The target is a nitroreductase from Actinomycetota, with the sequence: MGVLTPLAVKVGSISWMPKLLPQIVKVDAAIQGVSGRRVSLLDIAGLPNIVMLVPGRKSGVPRLTRLLAVPSGENWLIAGSYFGGPTMPQWVFNVRAADEIEVRHSTSSGRFTPRELHDAERDAAWQELRSVWPNFDLYEKRTERLIPVFLLEPID

The starting minibinder has the sequence: MNLLEVLKKAYKDDPKIMKELEYVEKNGADDESLLREAFHSIFKSLGVDEPKAIEEFFQIVLRYFKNQ

Computed backbone of the complex, before any changes:
Amino acid sequence: MGVLTPLAVKVGSISWMPKLLPQIVKVDAAIQGVSGRRVSLLDIAGLPNIVMLVPGRKSGVPRLTRLLAVPSGENWLIAGSYFGGPTMPQWVFNVRAADEIEVRHSTSSGRFTPRELHDAERDAAWQELRSVWPNFDLYEKRTERLIPVFLLEPID
Amino acid sequence: MNLLEVLKKAYKDDPKIMKELEYVEKNGADDESLLREAFHSIFKSLGVDEPKAIEEFFQIVLRYFKNQ
């Protein structure tokens, strides 16, 4: 959070506005296309994020997705919220079919086992997600589908 | 790389947005006030009817380019 703390607080204030976040992601993707994935707008906003490479379940071709991810010990928590939209993000289906995925964070990368969380374990993870990104409550209210939650556990 | 180039890349398939960005490019690509006005117009047209949120987003993006 360091040098960006005052700006990150301001971004946190607007982050519950789900109409804007998809546009932030689109602009960030354009930045990443020219910058070679050095620094993202999510990093400047002080939001924890990863890039994951997940094999396409039909094609086998790796799919690259940048998303908000909450650290939990050595693990990562992610949610298939798609900003509270009614449609499940395609990466969810790929992750469900994957035995392992590659996760990149900062200058590090590693292999992770994705595990979909259910019941009490999901509820606990949901509280961790909400503590970092309160707009997950808004996304939950916007949709009737249960937002899937995954724990990414490092292999080794 | 600058904000205008990034916006043109992000919205290259939207002719209305591209026309607005081309106007900014022609009339003052480094003019912060013109960039701010265009930024607000673009995201309002995309359904973000939250002027304060759009301004905060503009400042985040502007800071990204000022720190590069």
């Amino acid at each position: 959070m360091g040098v960006l703390t005052p700006l990150a607080v301001k971004v946190g204030s607007i982050s519950w506005m789900p109409k804007l976040l998809p546009q932030i992601v689109k602009v960030d993707a354009a930045i990443q296309g020219v910058s070679g994935r050095r620094v993202s707008l999510l990093d400047i906003a002080g939001l924890p994020n990863i890039v994951m490479l997940v094999p396409g379940r039909k094609s086998g071709v790796p799919r690259l997705t940048r998303l908000l991810a909450v650290p939990s010990g050595e693990n990562w928590l992610i949610a298939g919220s798609y900003f509270g939209g009614p449609t499940m993000p395609q990466w969810v289906f790929n992750v469900r079919a994957a035995d392992e995925i590659e996760v990149r964070h900062s200058t590090s990368s590693g292999r992770f086992t994705p595990r979909e969380l259910h019941d009490a374990e999901r509820d606990a993870a949901w509280q961790e997600l909400r503590s970092v990104w309160p707009n997950f409550d808004l996304y939950e209210k916007r949709t009737e589908r249960l937002i899937p939650v995954f724990l990414l556990e490092p292999i080794d | 790389m600058n904000l205008l180039e990034v916006l043109k890349k992000a919205y290259k398939d939207d002719p209305k947005i591209m026309k607005e960005l081309e106007y900014v490019e022609k009339n003052g690509a480094d003019d912060e006030s013109l960039l701010r006005e265009a930024f607000h117009s673009i995201f309002k047209s995309l359904g973000v009817d939250e002027p304060k949120a759009i301004e905060e987003f503009f400042q985040i993006v502007l800071r990204y380019f000022k720190n590069q």

Every structure and binding outcome described here comes from a computed prediction, and none from measurement.

Consider first the binder mutations Y11Q and E56P. Together they are predicted to hurt binding, and the starting design remains the incumbent, or best design so far. Y11, in helix 1, hydrogen-bonds to target Q23 and rests against K26 and V27, while binder E56, in helix 4, only grazes target K10 and I14. The variant cannot be placed reliably on the target. Losing the aromatic ring and putting proline into a helix are both plausible causes.

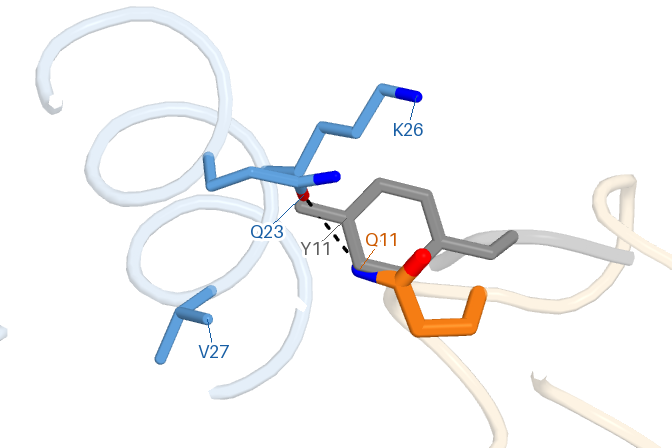
Y11Q beside target Q23, K26 and V27, with the old side chain in gray, the new one in orange and target residues in blue. These views use one predicted model apiece and draw its polar contacts as dashes; the text goes by what most predictions agree on, which may be fewer bonds.

Incorporating K9D and V48E is not expected to alter affinity appreciably, and neither is kept. D9 retains the lysine's contact with target A30 and adds V34. In a binder loop, E48 stays on target L20 but exchanges K19 for Q23. Both sites appear to tolerate an acidic side chain.

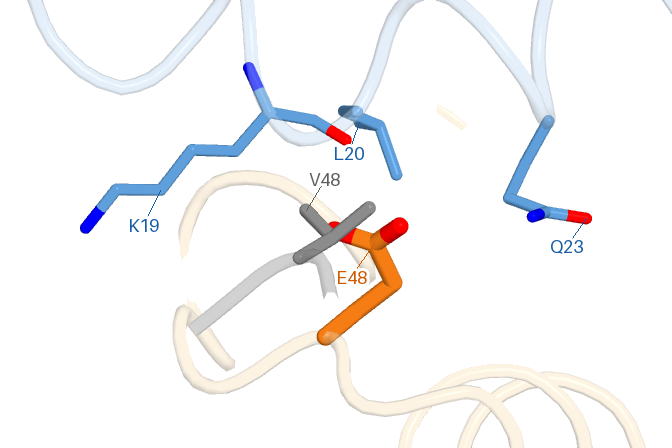
V48E beside target K19, L20 and Q23.

Once Q59E and I60M are introduced, the design becomes a tighter binder in the model and takes over as the incumbent. In helix 4, I60 lies against target L7 and V11, whereas M60 reaches L7, A8 and I44. Binder E59 brushes target L7, where the glutamine has no stable contact. The longer, flexible methionine may suit this hydrophobic surface better, although the two mutations are not tested separately.

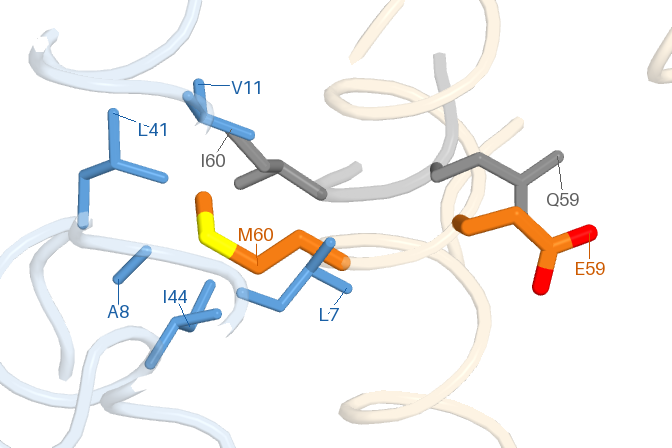
I60M and Q59E with target L7, A8, V11, L41 and I44.

Consider next V61L, also in helix 4. It is predicted to help binding and is carried forward. Valine only skims target L41, while leucine comes lightly against V27, I31, L41 and I44. Since the mutation is made alone, the gain belongs to it, probably because the longer side chain fills space among these nonpolar residues.

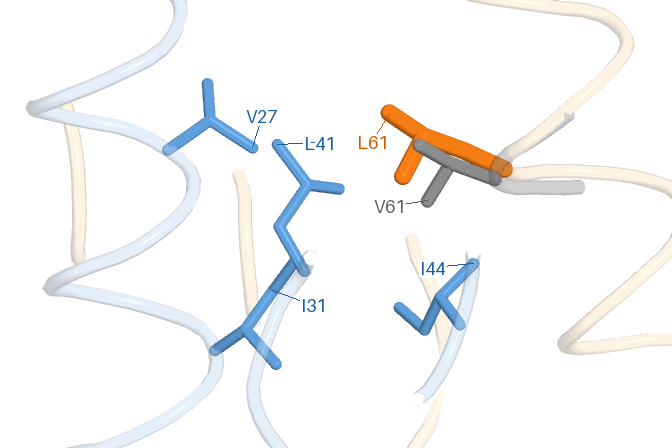
V61L among target V27, I31, L41 and I44.

Incorporating L35Q leaves predicted affinity about the same, and the incumbent stands. Neither side chain at this helix 3 position makes lasting contact with the target, which is consistent with the neutral result.

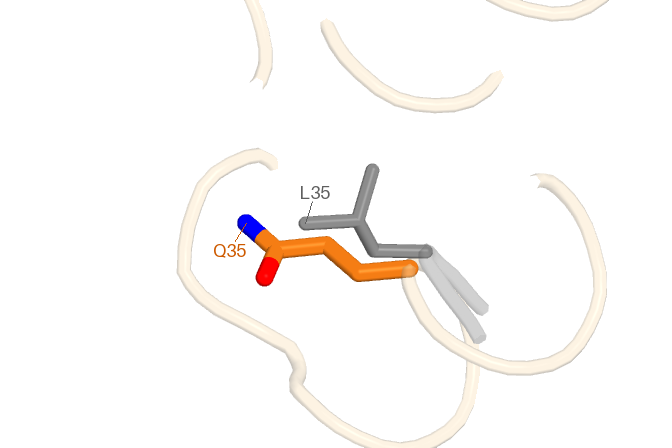
L35Q, with no target residue near enough to be drawn.

Once M1V and R63L are introduced, modelled binding weakens, and both are discarded. The binder's terminal M1 spans target V34, S35 and V39, but the shorter valine reaches only V34. In helix 4, L63 preserves the arginine's contact with target L4. Reduced reach at position 1 may explain the loss, though removing the arginine could also contribute.

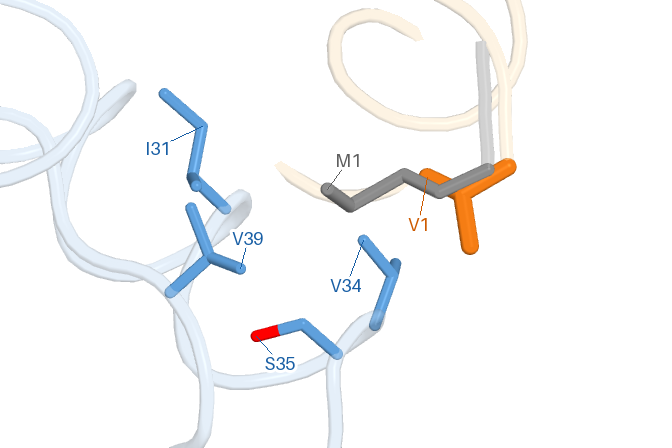
M1V near target I31, V34, S35 and V39.

Take G47E and E56L. The pair is predicted to help binding, and both join the incumbent. Loop residue G47 scarcely meets target K19, whereas E47 lies along that lysine and forms a salt bridge with it. At binder position 56, glutamate against target K10 gives way to leucine against L7. Complementary charge and added hydrophobic contact are each reasonable explanations, and their shares are unresolved.

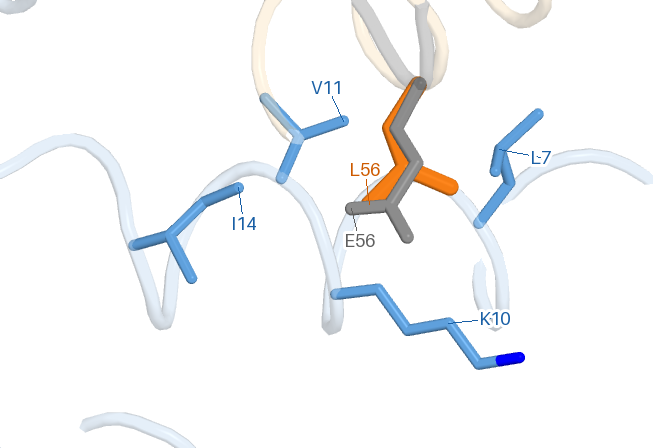
E56L with target L7, K10, V11 and I14.

Incorporating V6F and R63K sharply reduces predicted affinity, so the incumbent is retained. V6, in helix 1, sits on target A30 and I31. Phenylalanine extends to V27 and V34 as well, but binder M1 loses target S35 and V39, and binder K9 loses target A30. K63 keeps target L4 and gives up L7. The bulky ring may be displacing its neighbours from the target surface.

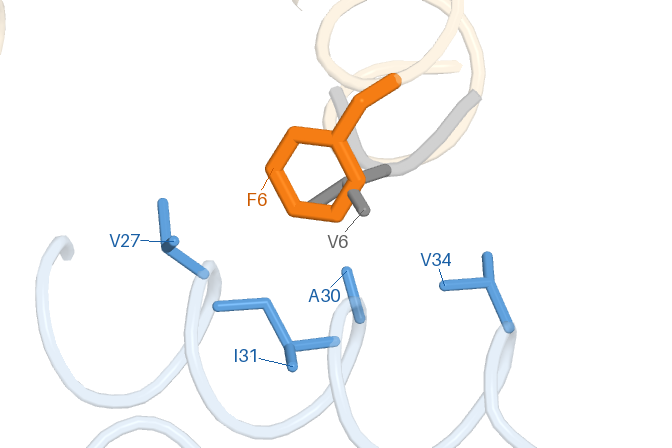
V6F beside target V27, A30, I31 and V34.

Once K9F and Y64W are introduced, computed binding is neither clearly tighter nor weaker, and the pair is dropped. F9 holds target A30 and V34 but not G33. In helix 4, W64 covers target L4, V39 and I44 just as tyrosine does, suggesting that either aromatic ring can serve this patch.

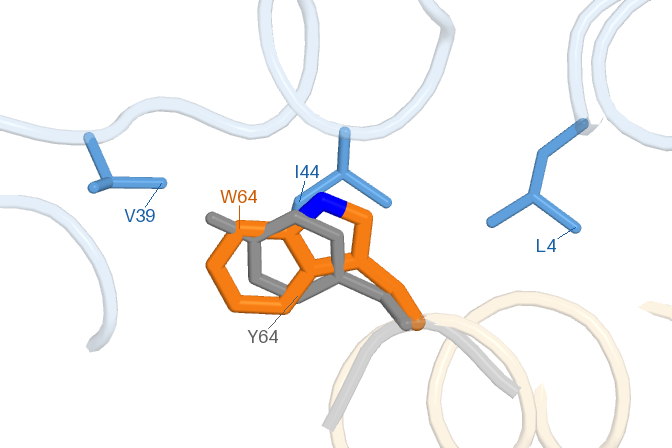
Y64W with target L4, V39 and I44.

Consider V6L with E47D. Although conservative, these mutations are predicted to hurt binding and are not adopted. L6 still meets target A30 and I31, and binder D47 keeps the salt bridge to target K19. However, binder M1 and K9 lose the same contacts as they do alongside F6. This recurrence suggests limited room at position 6, without excluding a cost from the shorter aspartate.

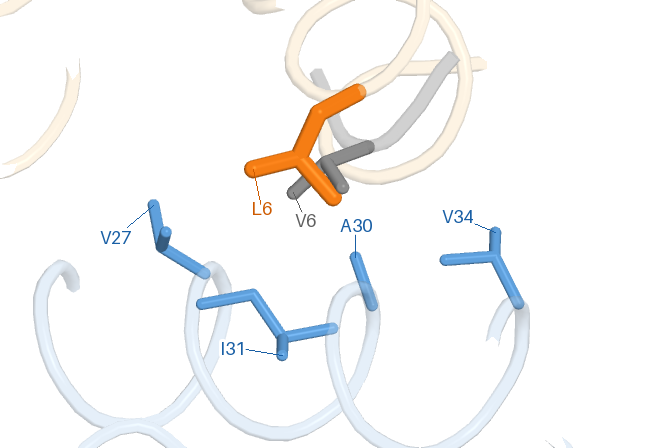
V6L beside target V27, A30, I31 and V34.

Incorporating K9E has little effect on expected affinity, and the lysine stays. Glutamate remains against target A30 and V34 while losing G33. None of these partners is charged, which may be why reversing the binder's charge here matters so little.

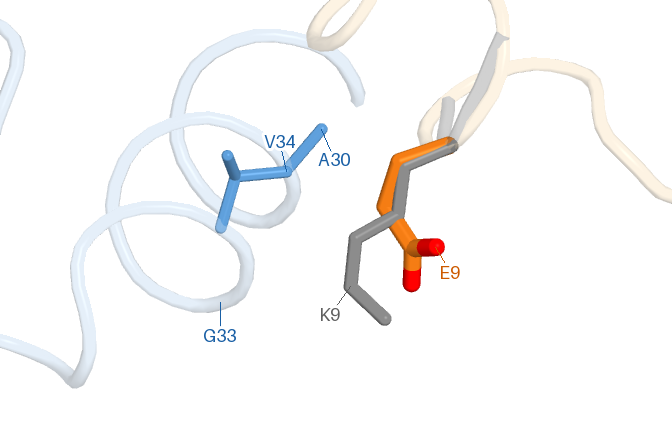
K9E near target A30, G33 and V34.

Once Y64T is introduced, the design is predicted to be a much weaker binder, and tyrosine is retained. Threonine touches target I44 but no longer reaches L4 or V39, and binder F57 also loses target L41. Together with the tolerated tryptophan, this single mutation suggests that position 64 needs a large side chain to span the hydrophobic patch.

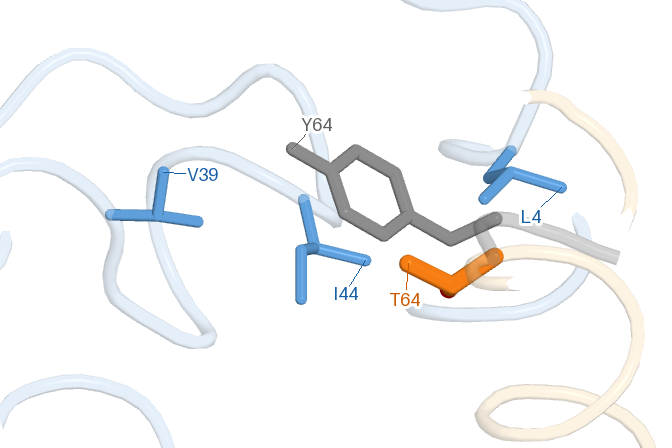
Y64T with target L4, V39 and I44.

Take A10Q, in helix 1. It hurts modelled binding and is set aside. Both alanine and glutamine contact target K26, but in the variant binder Y11 loses that residue and binder E47 loses its salt bridge to target K19. The longer side chain may compete with Y11 for space, although the local contacts do not explain the broken salt bridge.

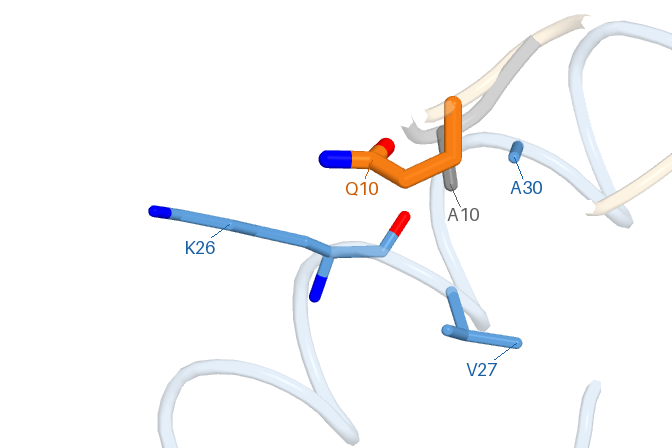
A10Q beside target K26, V27 and A30.

Incorporating V6F and L56E greatly lowers computed affinity, and the incumbent is unchanged. F6 again spreads onto target V27 and V34 while binder M1 and K9 lose contacts. E56 gives up the leucine's hold on target L7 and merely brushes G12 and S13. The binder shifts on the target, bringing its A53 against target W16 and its M60 against target A45. Crowding in helix 1 and lost hydrophobic contact in helix 4 could both contribute.

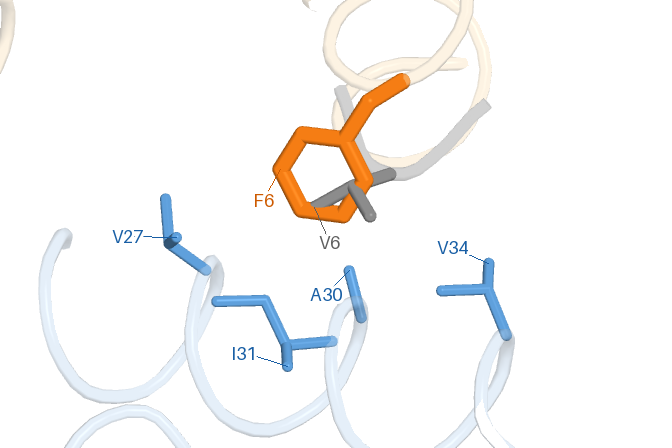
V6F with target V27, A30, I31 and V34.

Once M1R and L61I are introduced, predicted binding becomes far weaker, and neither is kept. R1 finds no stable partner, leaving the methionine's site on target V34, S35 and V39. Binder I61 settles against target L41 but lacks the leucine's light contacts with V27, I31 and I44. A charged residue is probably ill suited to the largely nonpolar terminal site, and the altered branching at position 61 may add to the cost.

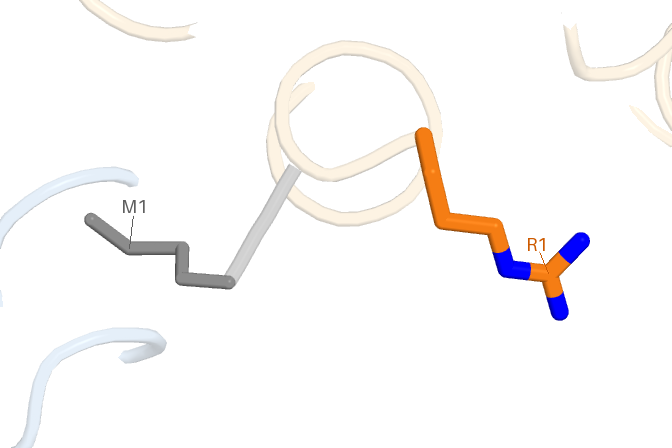
M1R, with the old binder laid onto the new pose and no target residue near enough to be drawn.

Consider R63K on its own. It leaves predicted binding essentially unchanged, and arginine stays in the incumbent. Lysine keeps target L4, while both it and binder L56 lose target L7. Because this is tolerated, the earlier large loss from V6F with R63K most likely stems from the phenylalanine.

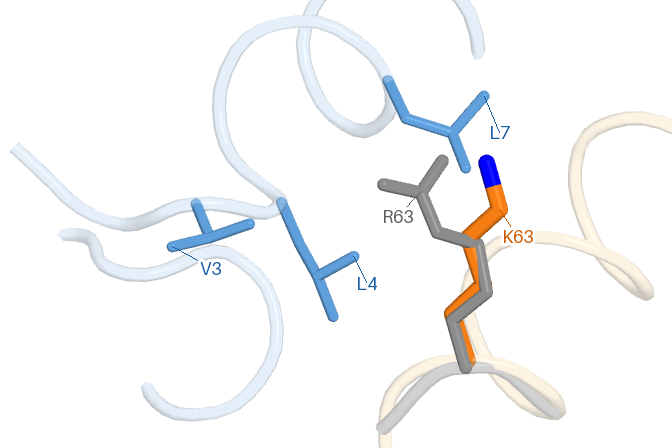
R63K near target V3, L4 and L7.

Incorporating V6F and L46K is expected to reduce affinity severely, and the variant is rejected. In the incumbent, V6 rests on target A30 and I31, and L46, in binder helix 3, rests on target Q23. No dependable bound arrangement emerges for the variant, so its contacts cannot be assessed. The result agrees with the other F6 variants, and the separate effect of L46K remains unknown.

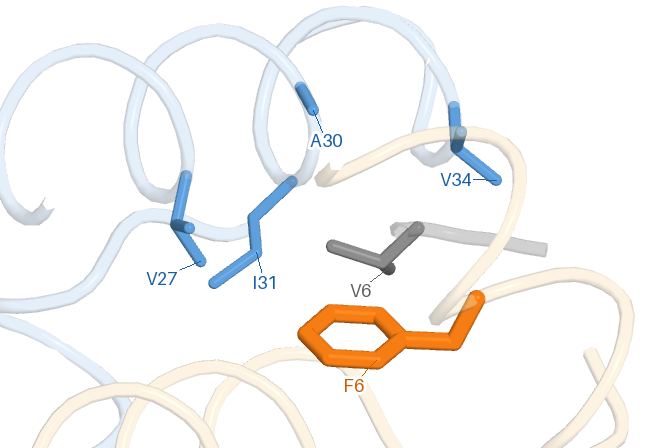
V6F near target V27, A30, I31 and V34, with the variant laid onto the earlier design's pose.

The best design overall carries G47E, E56L, Q59E, I60M and V61L. It is predicted to bind far better than the starting design, and its interface is modelled with confidence. Its sequence is: MNLLEVLKKAYKDDPKIMKELEYVEKNGADDESLLREAFHSIFKSLEVDEPKAIELFFEMLLRYFKNQ

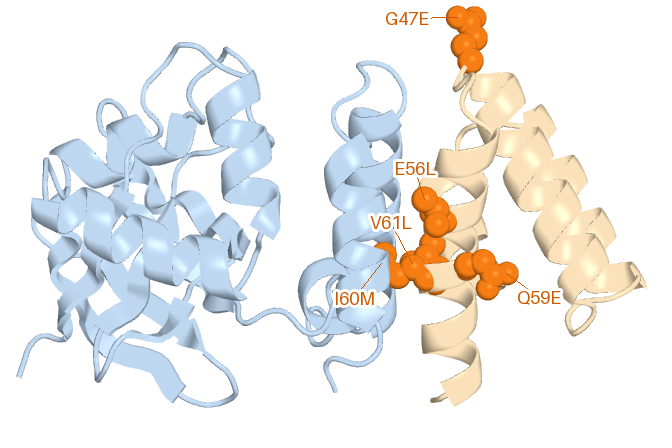
The whole final complex, with the target in pale blue, the binder in pale orange and side chains that differ from the start as orange spheres.

Against this target, the predictions favor a binder that covers a largely hydrophobic helical surface and matches the polar residues beside it. Helix 4 supplies much of the nonpolar contact: L56 meets target L7, F57 meets target V11, I24, V27 and L41, and M60 meets target L7, A8 and I44. Single mutations give the firmest guidance, favoring leucine over valine at position 61 and a large aromatic residue over threonine at position 64. Elsewhere, the preferred design has a long nonpolar M1 across target V34, S35 and V39, compact side chains at binder positions 6 and 10, a hydrogen bond from Y11 to target Q23, and an acidic residue at position 47 opposite target K19.

Binder positions 9 and 35 accept the substitutions tried, as position 63 accepts lysine. The predictions argue against enlarging V6 or A10 and against shrinking Y64. More tentatively, since the evidence comes from paired mutations, they also disfavor a short or charged residue at position 1, loss of the ring at position 11, and proline or glutamate at position 56.